# Tuning a minibinder against an acidobacterial DUF5666 protein

The starting design was a 65-residue helical minibinder directed at a DUF5666 domain-containing protein from Acidobacteriota.

Target sequence: MKKFTGIMLLLALAAAIASAGDSEKSNSQTQTINGYLVDVACARENSTHPEPGFAAKHSKNCLQMAECAQTGYAILTDENKIIKLDKQSNETAKSVIASSDKKDNFKVTATGVLNGDTFSAQSLKLQ

Starting binder: DDDDEARARRAAETVDRLAERYGLPPLPLYALAVVFRVLHERGRMSDRDYRTFLRAKRRLYRAAQ

Predicted complex (target, then binder):
């Protein structure tokens, strides 16, 4: 039996551990944000007349109305910051919404890069 | 005060009639505002109906505070 078992596994583990340190630099660095998935238009309408629990109560029905969905999606953070998703991330959000049985409370964790006020999600997952 | 409550009630009834006229499901006011704006921009809602909605929306928001 050749010599792959001990040395190859140790190198793989060391590489995985070292990889954990790669993501610590620059403004284009991967960020994690948490908040509620909302459509941009409804989030903007609510900011004019804020309602308690708007983000948590924003339903799958509203998220999937074509008139709402055409405006794109955003993550409304616990600090009430509205972070818009880019075009590709909007398609990911549509899939996340459609595949869920939730009626509302679309709280998500997203990882990705913030480009100005628009977020490019590498991962978008319901909590 | 009585008149304000009556006007708010009529505004709510107006919003409900408009939602029914345009075949919309039950939606909160903020969502109706988005949907009617888009329908109006696309020529699917008349100018008269959209102005009527905007007046009713403004009255309902005012009544809430």
């Amino acid at each position: 039996m050749k010599k792959f078992t001990g040395i190859m596994l140790l190198l793989a583990l060391a590489a995985a551990i070292a990889s954990a340190g790669d993501s610590e630099k620059s403004n284009s660095q991967t960020q994690t944000i948490n908040g509620y998935l909302v459509d941009v238009a409804c989030a903007r309408e609510n900011s004019t007349h804020p309602e308690p629990g708007f983000a948590a109560k924003h339903s799958k029905n509203c998220l999937q109305m074509a008139e709402c969905a055409q405006t794109g999606y955003a993550i409304l953070t616990d600090e009430n910051k509205i972070i818009k998703l880019d075009k590709q991330s909007n398609e990911t959000a549509k899939s996340v919404i459609a595949s869920s049985d939730k009626k509302d409370n679309f709280k998500v964790t997203a990882t990705g890069v913030l480009n100005g006020d628009t977020f490019s999600a590498q991962s978008l997952k319901l909590q | 005060d009585d008149d304000d409550e009556a006007r708010a009630r009529r505004a709510a009834e107006t919003v409900d009639r408009l939602a029914e006229r345009y075949g919309l499901p039950p939606l909160p006011l903020y969502a109706l505002a988005v949907v009617f704006r888009v329908l109006h921009e696309r020529g699917r809602m008349s100018d008269r109906d959209y102005r009527t909605f905007l007046r009713a929306k403004r009255r309902l928001y005012r009544a809430a505070q």

The binder's helix 2 lay across the target, with Tyr30 near one end against target Phe54 and His58, Val34 on target Ala41, Cys42 and Cys68, and Val38 against target Glu67 and Gln70. The preceding loop reached the target's Cys62 and Met65, while binder Arg37, Lys57 and Tyr61 surrounded the target's Glu45.

All structures and binding outcomes here were predicted by computer, not measured. Each mutant was built from and compared with the best design so far, called the reference.

## The loop and the face of helix 2

The first replacement, p.Leu27Phe, changed a loop leucine that only grazed the target's Cys62 and Met65. It would seem from the prediction that this raised affinity. Phe27 rested against both residues and target Asn61, although binder Pro28 lost contact with Cys62. The broad ring probably covered this sulfur-rich patch more fully, and the mutant became the reference.

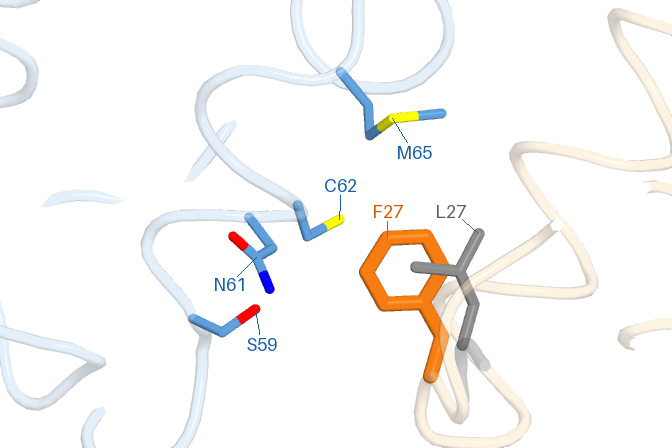
The p.Leu27Phe site with target Ser59, Asn61, Cys62 and Met65, showing the old side chain in gray, the new in orange and the target's residues in blue. Dashes in these pictures mark polar contacts in a single prediction; only those that persist from model to model count as bonds in the text.

In p.Phe27Gly/p.Leu29Pro, that ring was removed along with a leucine that had no stable target contact. Against the reference, the pair likely lost heavily on binding. Neither new residue held the target, and the hydrogen bonds from binder Arg42 to target Gln70 and from binder Tyr61 to target Glu45 disappeared. Lost packing was a plausible cause, though proline may also have disturbed helix 2.

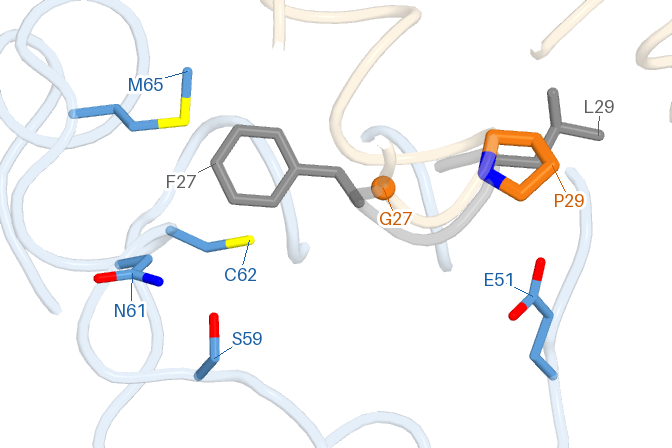
The p.Phe27Gly/p.Leu29Pro sites with target Glu51, Ser59, Asn61, Cys62 and Met65.

The mutant p.Phe27Leu/p.Val38Arg restored the loop leucine and replaced the valine lying against target Glu67 and Gln70. With these in place, the modelled target was engaged far worse than by the reference. Leu27 touched only Met65, while Pro28 returned to Cys62. Arg38 left Gln70 and formed no salt bridge with Glu67, so weaker packing at both sites may have contributed.

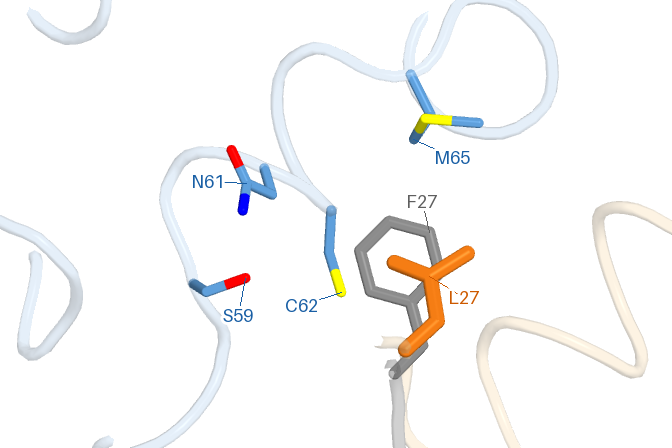
The p.Phe27Leu site with target Ser59, Asn61, Cys62 and Met65.

In p.Val35Arg/p.Tyr61Asn, the outgoing valine had touched target Glu67, and the tyrosine had hydrogen-bonded to target Glu45 and leaned on His49. According to the prediction, the binder became much worse at holding the target. No reliable pose emerged, leaving crowding by arginine and the short reach of asparagine as possibilities only.

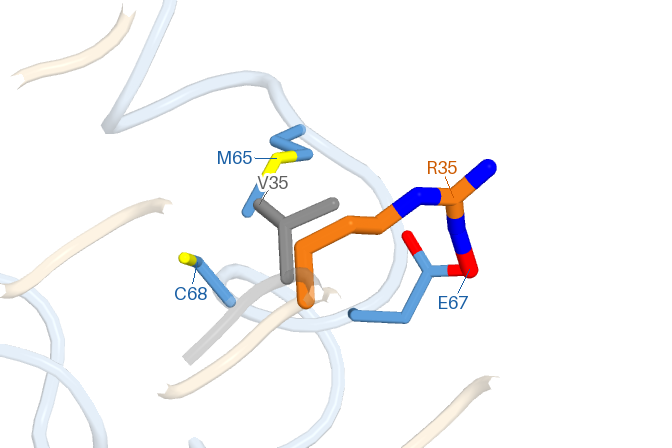
The p.Val35Arg site with target Met65, Glu67 and Cys68.

## The surface around target Glu45 and its flanks

The replacement p.Tyr30Val removed a ring that contacted target Cys42, Glu45, Phe54 and His58, with a hydrogen bond to the histidine. It would seem that predicted affinity stayed about where it was. Val30 gave up His58 but added Asn46 and Glu51, and the backbones of binder residues 29 and 30 hydrogen-bonded to Glu51. The smaller side chain apparently allowed a closer approach that offset the loss. The reference kept Tyr30.

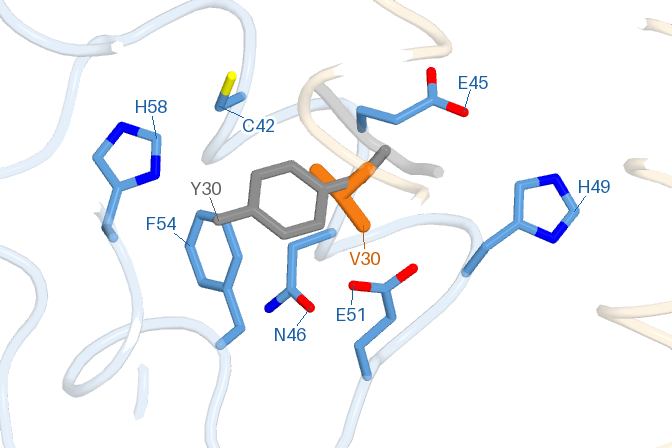
The p.Tyr30Val site with target Cys42, Glu45, Asn46, His49, Glu51, Phe54 and His58.

Both residues changed in p.Ala33Phe/p.Tyr61Met had contacted target Glu45. Against the reference, this mutant was predicted to lose by a wide margin. Phe33 still touched Glu45, but Met61 kept only target His49, and the salt bridges from binder Arg37 and Lys57 vanished. A bulky ring and a missing hydroxyl may together have disrupted the polar network around the glutamate.

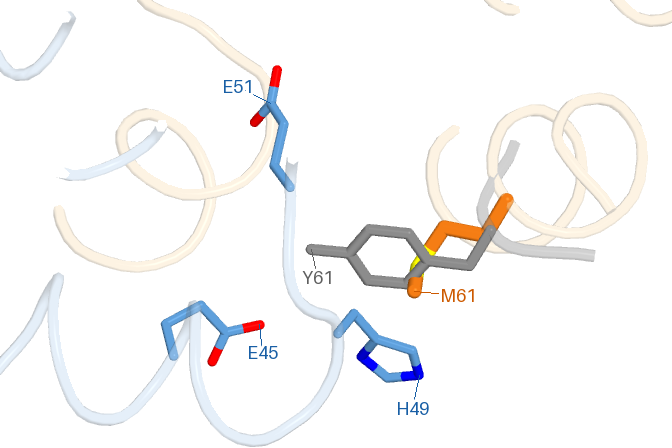
The p.Tyr61Met site with target Glu45, His49 and Glu51.

The pair p.Val38Ile/p.Tyr61His altered the valine at target Glu67 and Gln70 and the tyrosine at target Glu45 and His49. With it in place, the computed engagement was worse than the reference's. Ile38 retained only Glu67, while His61 packed against and hydrogen-bonded to His49 but left Glu45. The new bond apparently did not repay the losses.

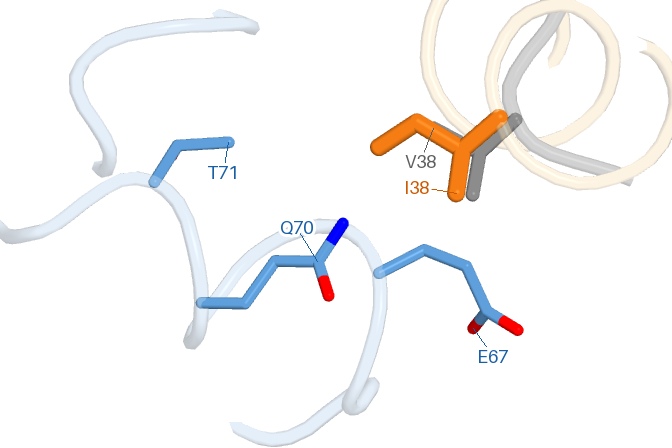
The p.Val38Ile site with target Glu67, Gln70 and Thr71.

In p.Leu24Ala/p.Tyr30Phe, a leucine brushing target Met65 was shortened, and the tyrosine bonded to target His58 lost its hydroxyl. According to the prediction, the binder held the target far less well, and its pose was uncertain. Phenylalanine may have kept tyrosine's bulk without its hydrogen bond, or Leu24 may have supported the binder's fold.

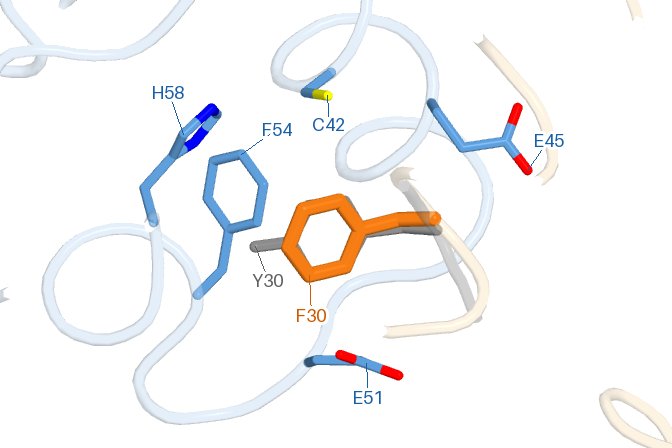
The p.Tyr30Phe site with target Cys42, Glu45, Glu51, Phe54 and His58.

## Along helix 2 and the turn into it

The mutant p.Leu29Met/p.Val35Pro changed a leucine without a lasting target contact and the valine beside target Glu67. Predicted affinity would seem to have fallen sharply, and the binder could not be placed with confidence. Proline was the likelier cause, since it lacks the backbone hydrogen-bond donor needed in mid-helix, but it was not tested alone.

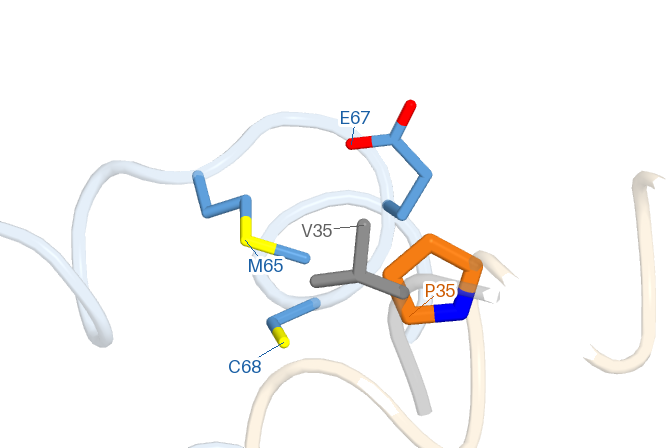
The p.Val35Pro site with target Met65, Glu67 and Cys68.

Next, p.Val35Tyr/p.Val38His put rings in place of the valines facing target Glu67. Against the reference, it likely lost badly on binding. No dependable pose was found. Helix 2 perhaps lay too close to the target here to accommodate larger side chains.

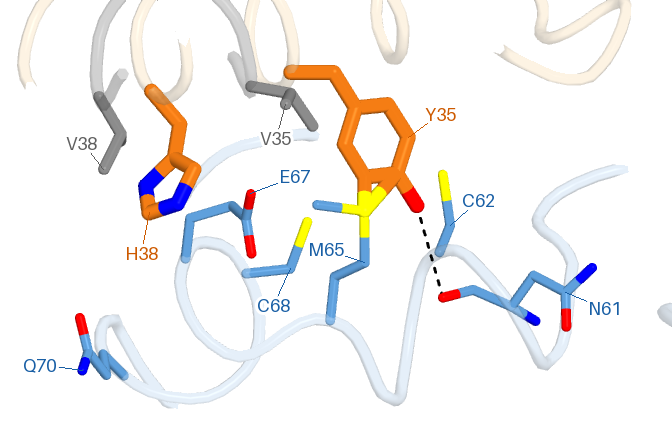
The p.Val35Tyr/p.Val38His sites with target Asn61, Cys62, Met65, Glu67, Cys68 and Gln70.

The replacement p.Pro28Val affected a loop proline with no persistent target contact in the reference. With valine in place, the target was expected to be engaged far worse, and the pose became unreliable. Contacts did not explain this. Proline's rigid backbone may have organized the turn between Phe27 and helix 2.

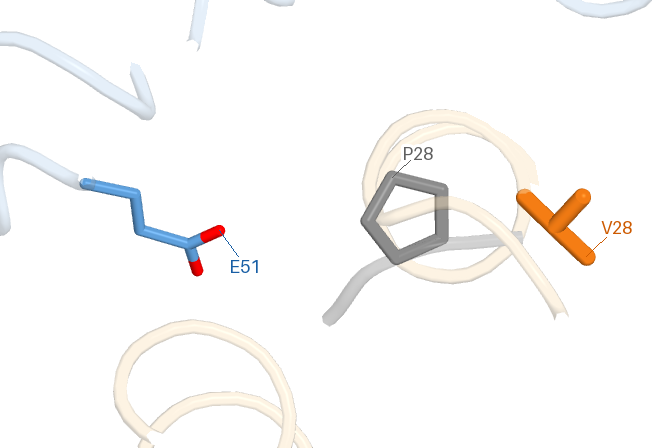
The p.Pro28Val site with target Glu51, the mutant laid onto the reference's pose.

In p.Ala33Pro/p.Leu39Tyr, the alanine had rested on target Glu45 and the leucine on target Glu67. According to the prediction, the binder's hold became much weaker. Without a trustworthy pose, a proline-distorted helix could not be distinguished from a poorly fitting tyrosine.

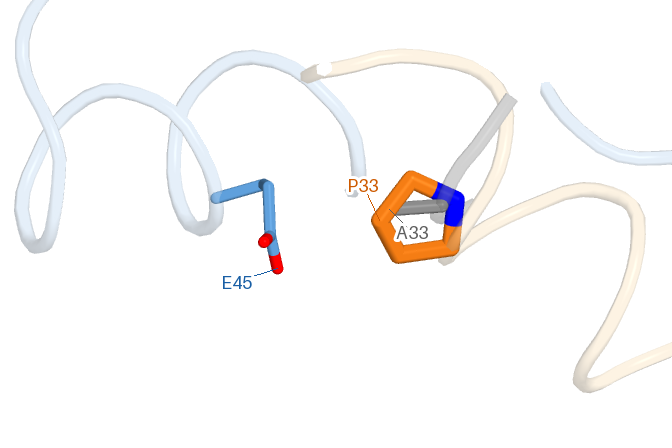
The p.Ala33Pro site with target Glu45.

## Polar contacts at target Glu45 and Glu67

The pair p.Arg37Gln/p.Arg42Phe removed the arginines that formed a salt bridge with target Glu45 and a hydrogen bond with target Gln70. It would seem that this lowered the computed affinity. Neither new residue kept a stable contact, probably because glutamine lacked arginine's charge and reach, and phenylalanine could not donate the hydrogen bond.

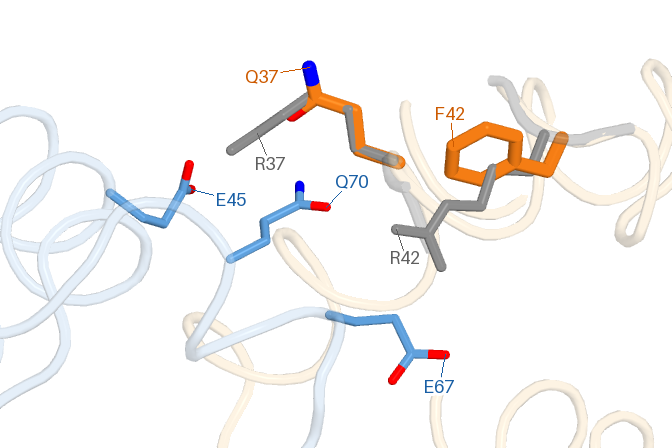
The p.Arg37Gln/p.Arg42Phe sites with target Glu45, Glu67 and Gln70.

The replacement p.Lys57Arg exchanged one positive residue for another at helix 3's salt bridge with target Glu45. Against the reference, it likely lost on binding. Arg57 kept the bridge, so the contacts offered no clear explanation.

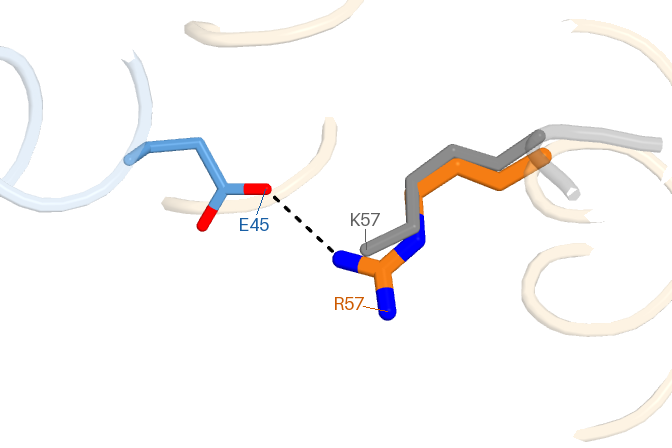
The p.Lys57Arg site with target Glu45.

The mutant p.Tyr30Val/p.Lys57Arg combined earlier replacements at the tyrosine against target Phe54 and His58 and the lysine paired with target Glu45. With both in place, the modelled target was engaged better, and this became the reference. The backbone bonds to target Glu51 reappeared, and Arg57 kept its bridge while adding target His49. Binder Tyr61 lost its bond to Glu45 but gained target Pro50. Neither replacement had helped alone, suggesting that the seating allowed by Val30 let helix 3 fit better against this target loop.

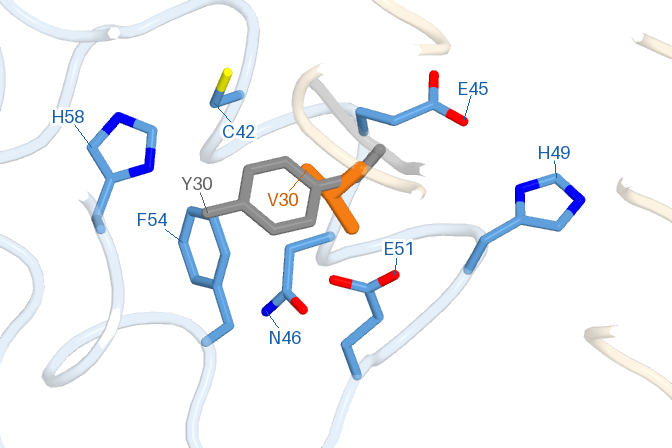
The p.Tyr30Val site with target Cys42, Glu45, Asn46, His49, Glu51, Phe54 and His58.

In p.Leu39Arg/p.Arg57His, the leucine had touched target Glu67, and the arginine had contacted target Glu45 and His49. According to the prediction, the binder became better at holding the target, and both replacements entered the reference. Arg39 preserved the packing on Glu67 and added a salt bridge, while His57 stayed against His49 but gave up Glu45. The new charge pair may have outweighed the lost one because Arg37 still served Glu45, though neither replacement was isolated.

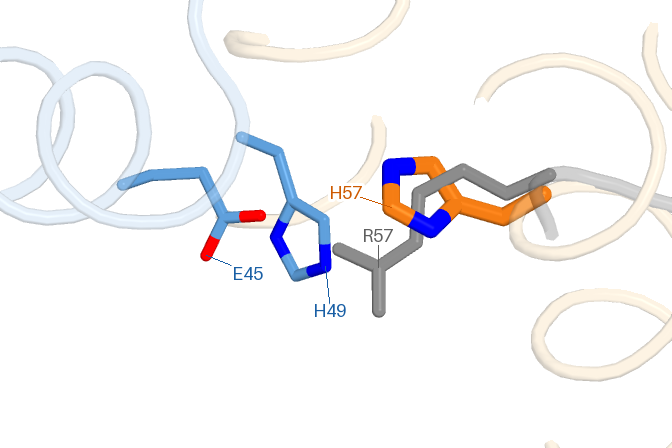
The p.Arg57His site with target Glu45 and His49.

The pair p.Arg37Leu/p.Val38Tyr replaced that remaining partner of target Glu45 and the valine at target Glu67 and Gln70. Predicted affinity would seem to have dropped steeply, and no convincing pose remained. Leaving the glutamate without a countercharge and crowding the helix face were both plausible causes.

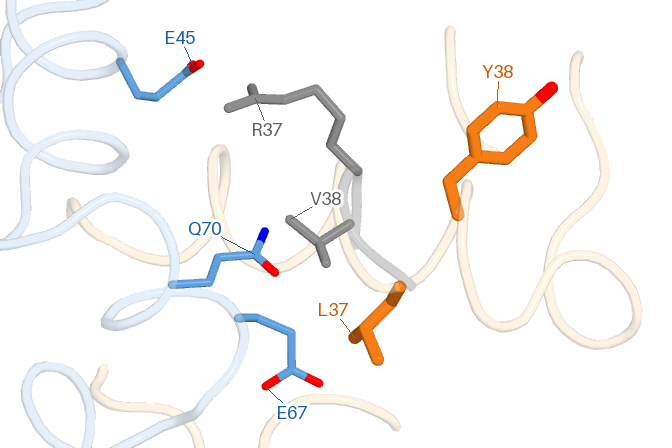
The p.Arg37Leu/p.Val38Tyr sites with target Glu45, Glu67 and Gln70, the mutant laid onto the reference's pose.

## What the target wants from a binder

The best design carried p.Leu27Phe/p.Tyr30Val/p.Leu39Arg/p.Lys57His. It had a confidently modelled interface and was predicted to bind far better than the start.

Final binder: DDDDEARARRAAETVDRLAERYGLPPFPLVALAVVFRVRHERGRMSDRDYRTFLRAHRRLYRAAQ

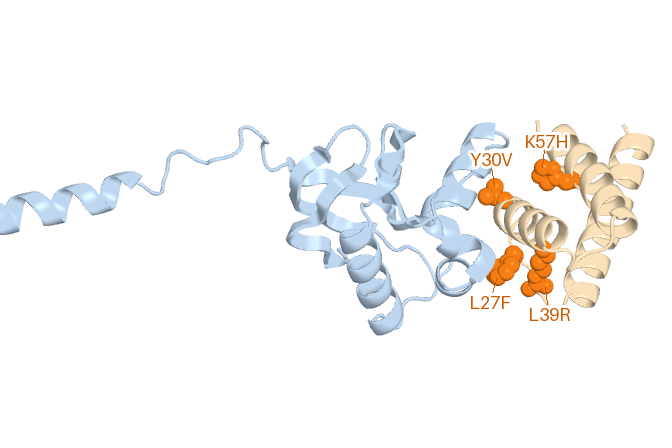
The whole final complex, with the target pale blue, the binder pale orange and side chains that differ from the start as orange spheres.

The predictions favored an aromatic ring at binder position 27 against target Asn61, Cys62 and Met65, followed by Pro28. Along helix 2, they favored compact side chains at 33, 35 and 38, beside the never-varied Val34. Valine at 30 allowed backbone bonds to target Glu51, but helped only in combination with a change at 57.

Around this core, the favored design placed Arg37 at target Glu45, Arg39 at Glu67 and Arg42 at Gln70, with binder His57 and Tyr61 against target His49. The predictions argued against proline within helix 2, bulkier residues at 33, 35 or 38, and giving up Pro28, Arg37 or Tyr61. Apart from Pro28, these cautions came from paired replacements, so each position's share remained uncertain.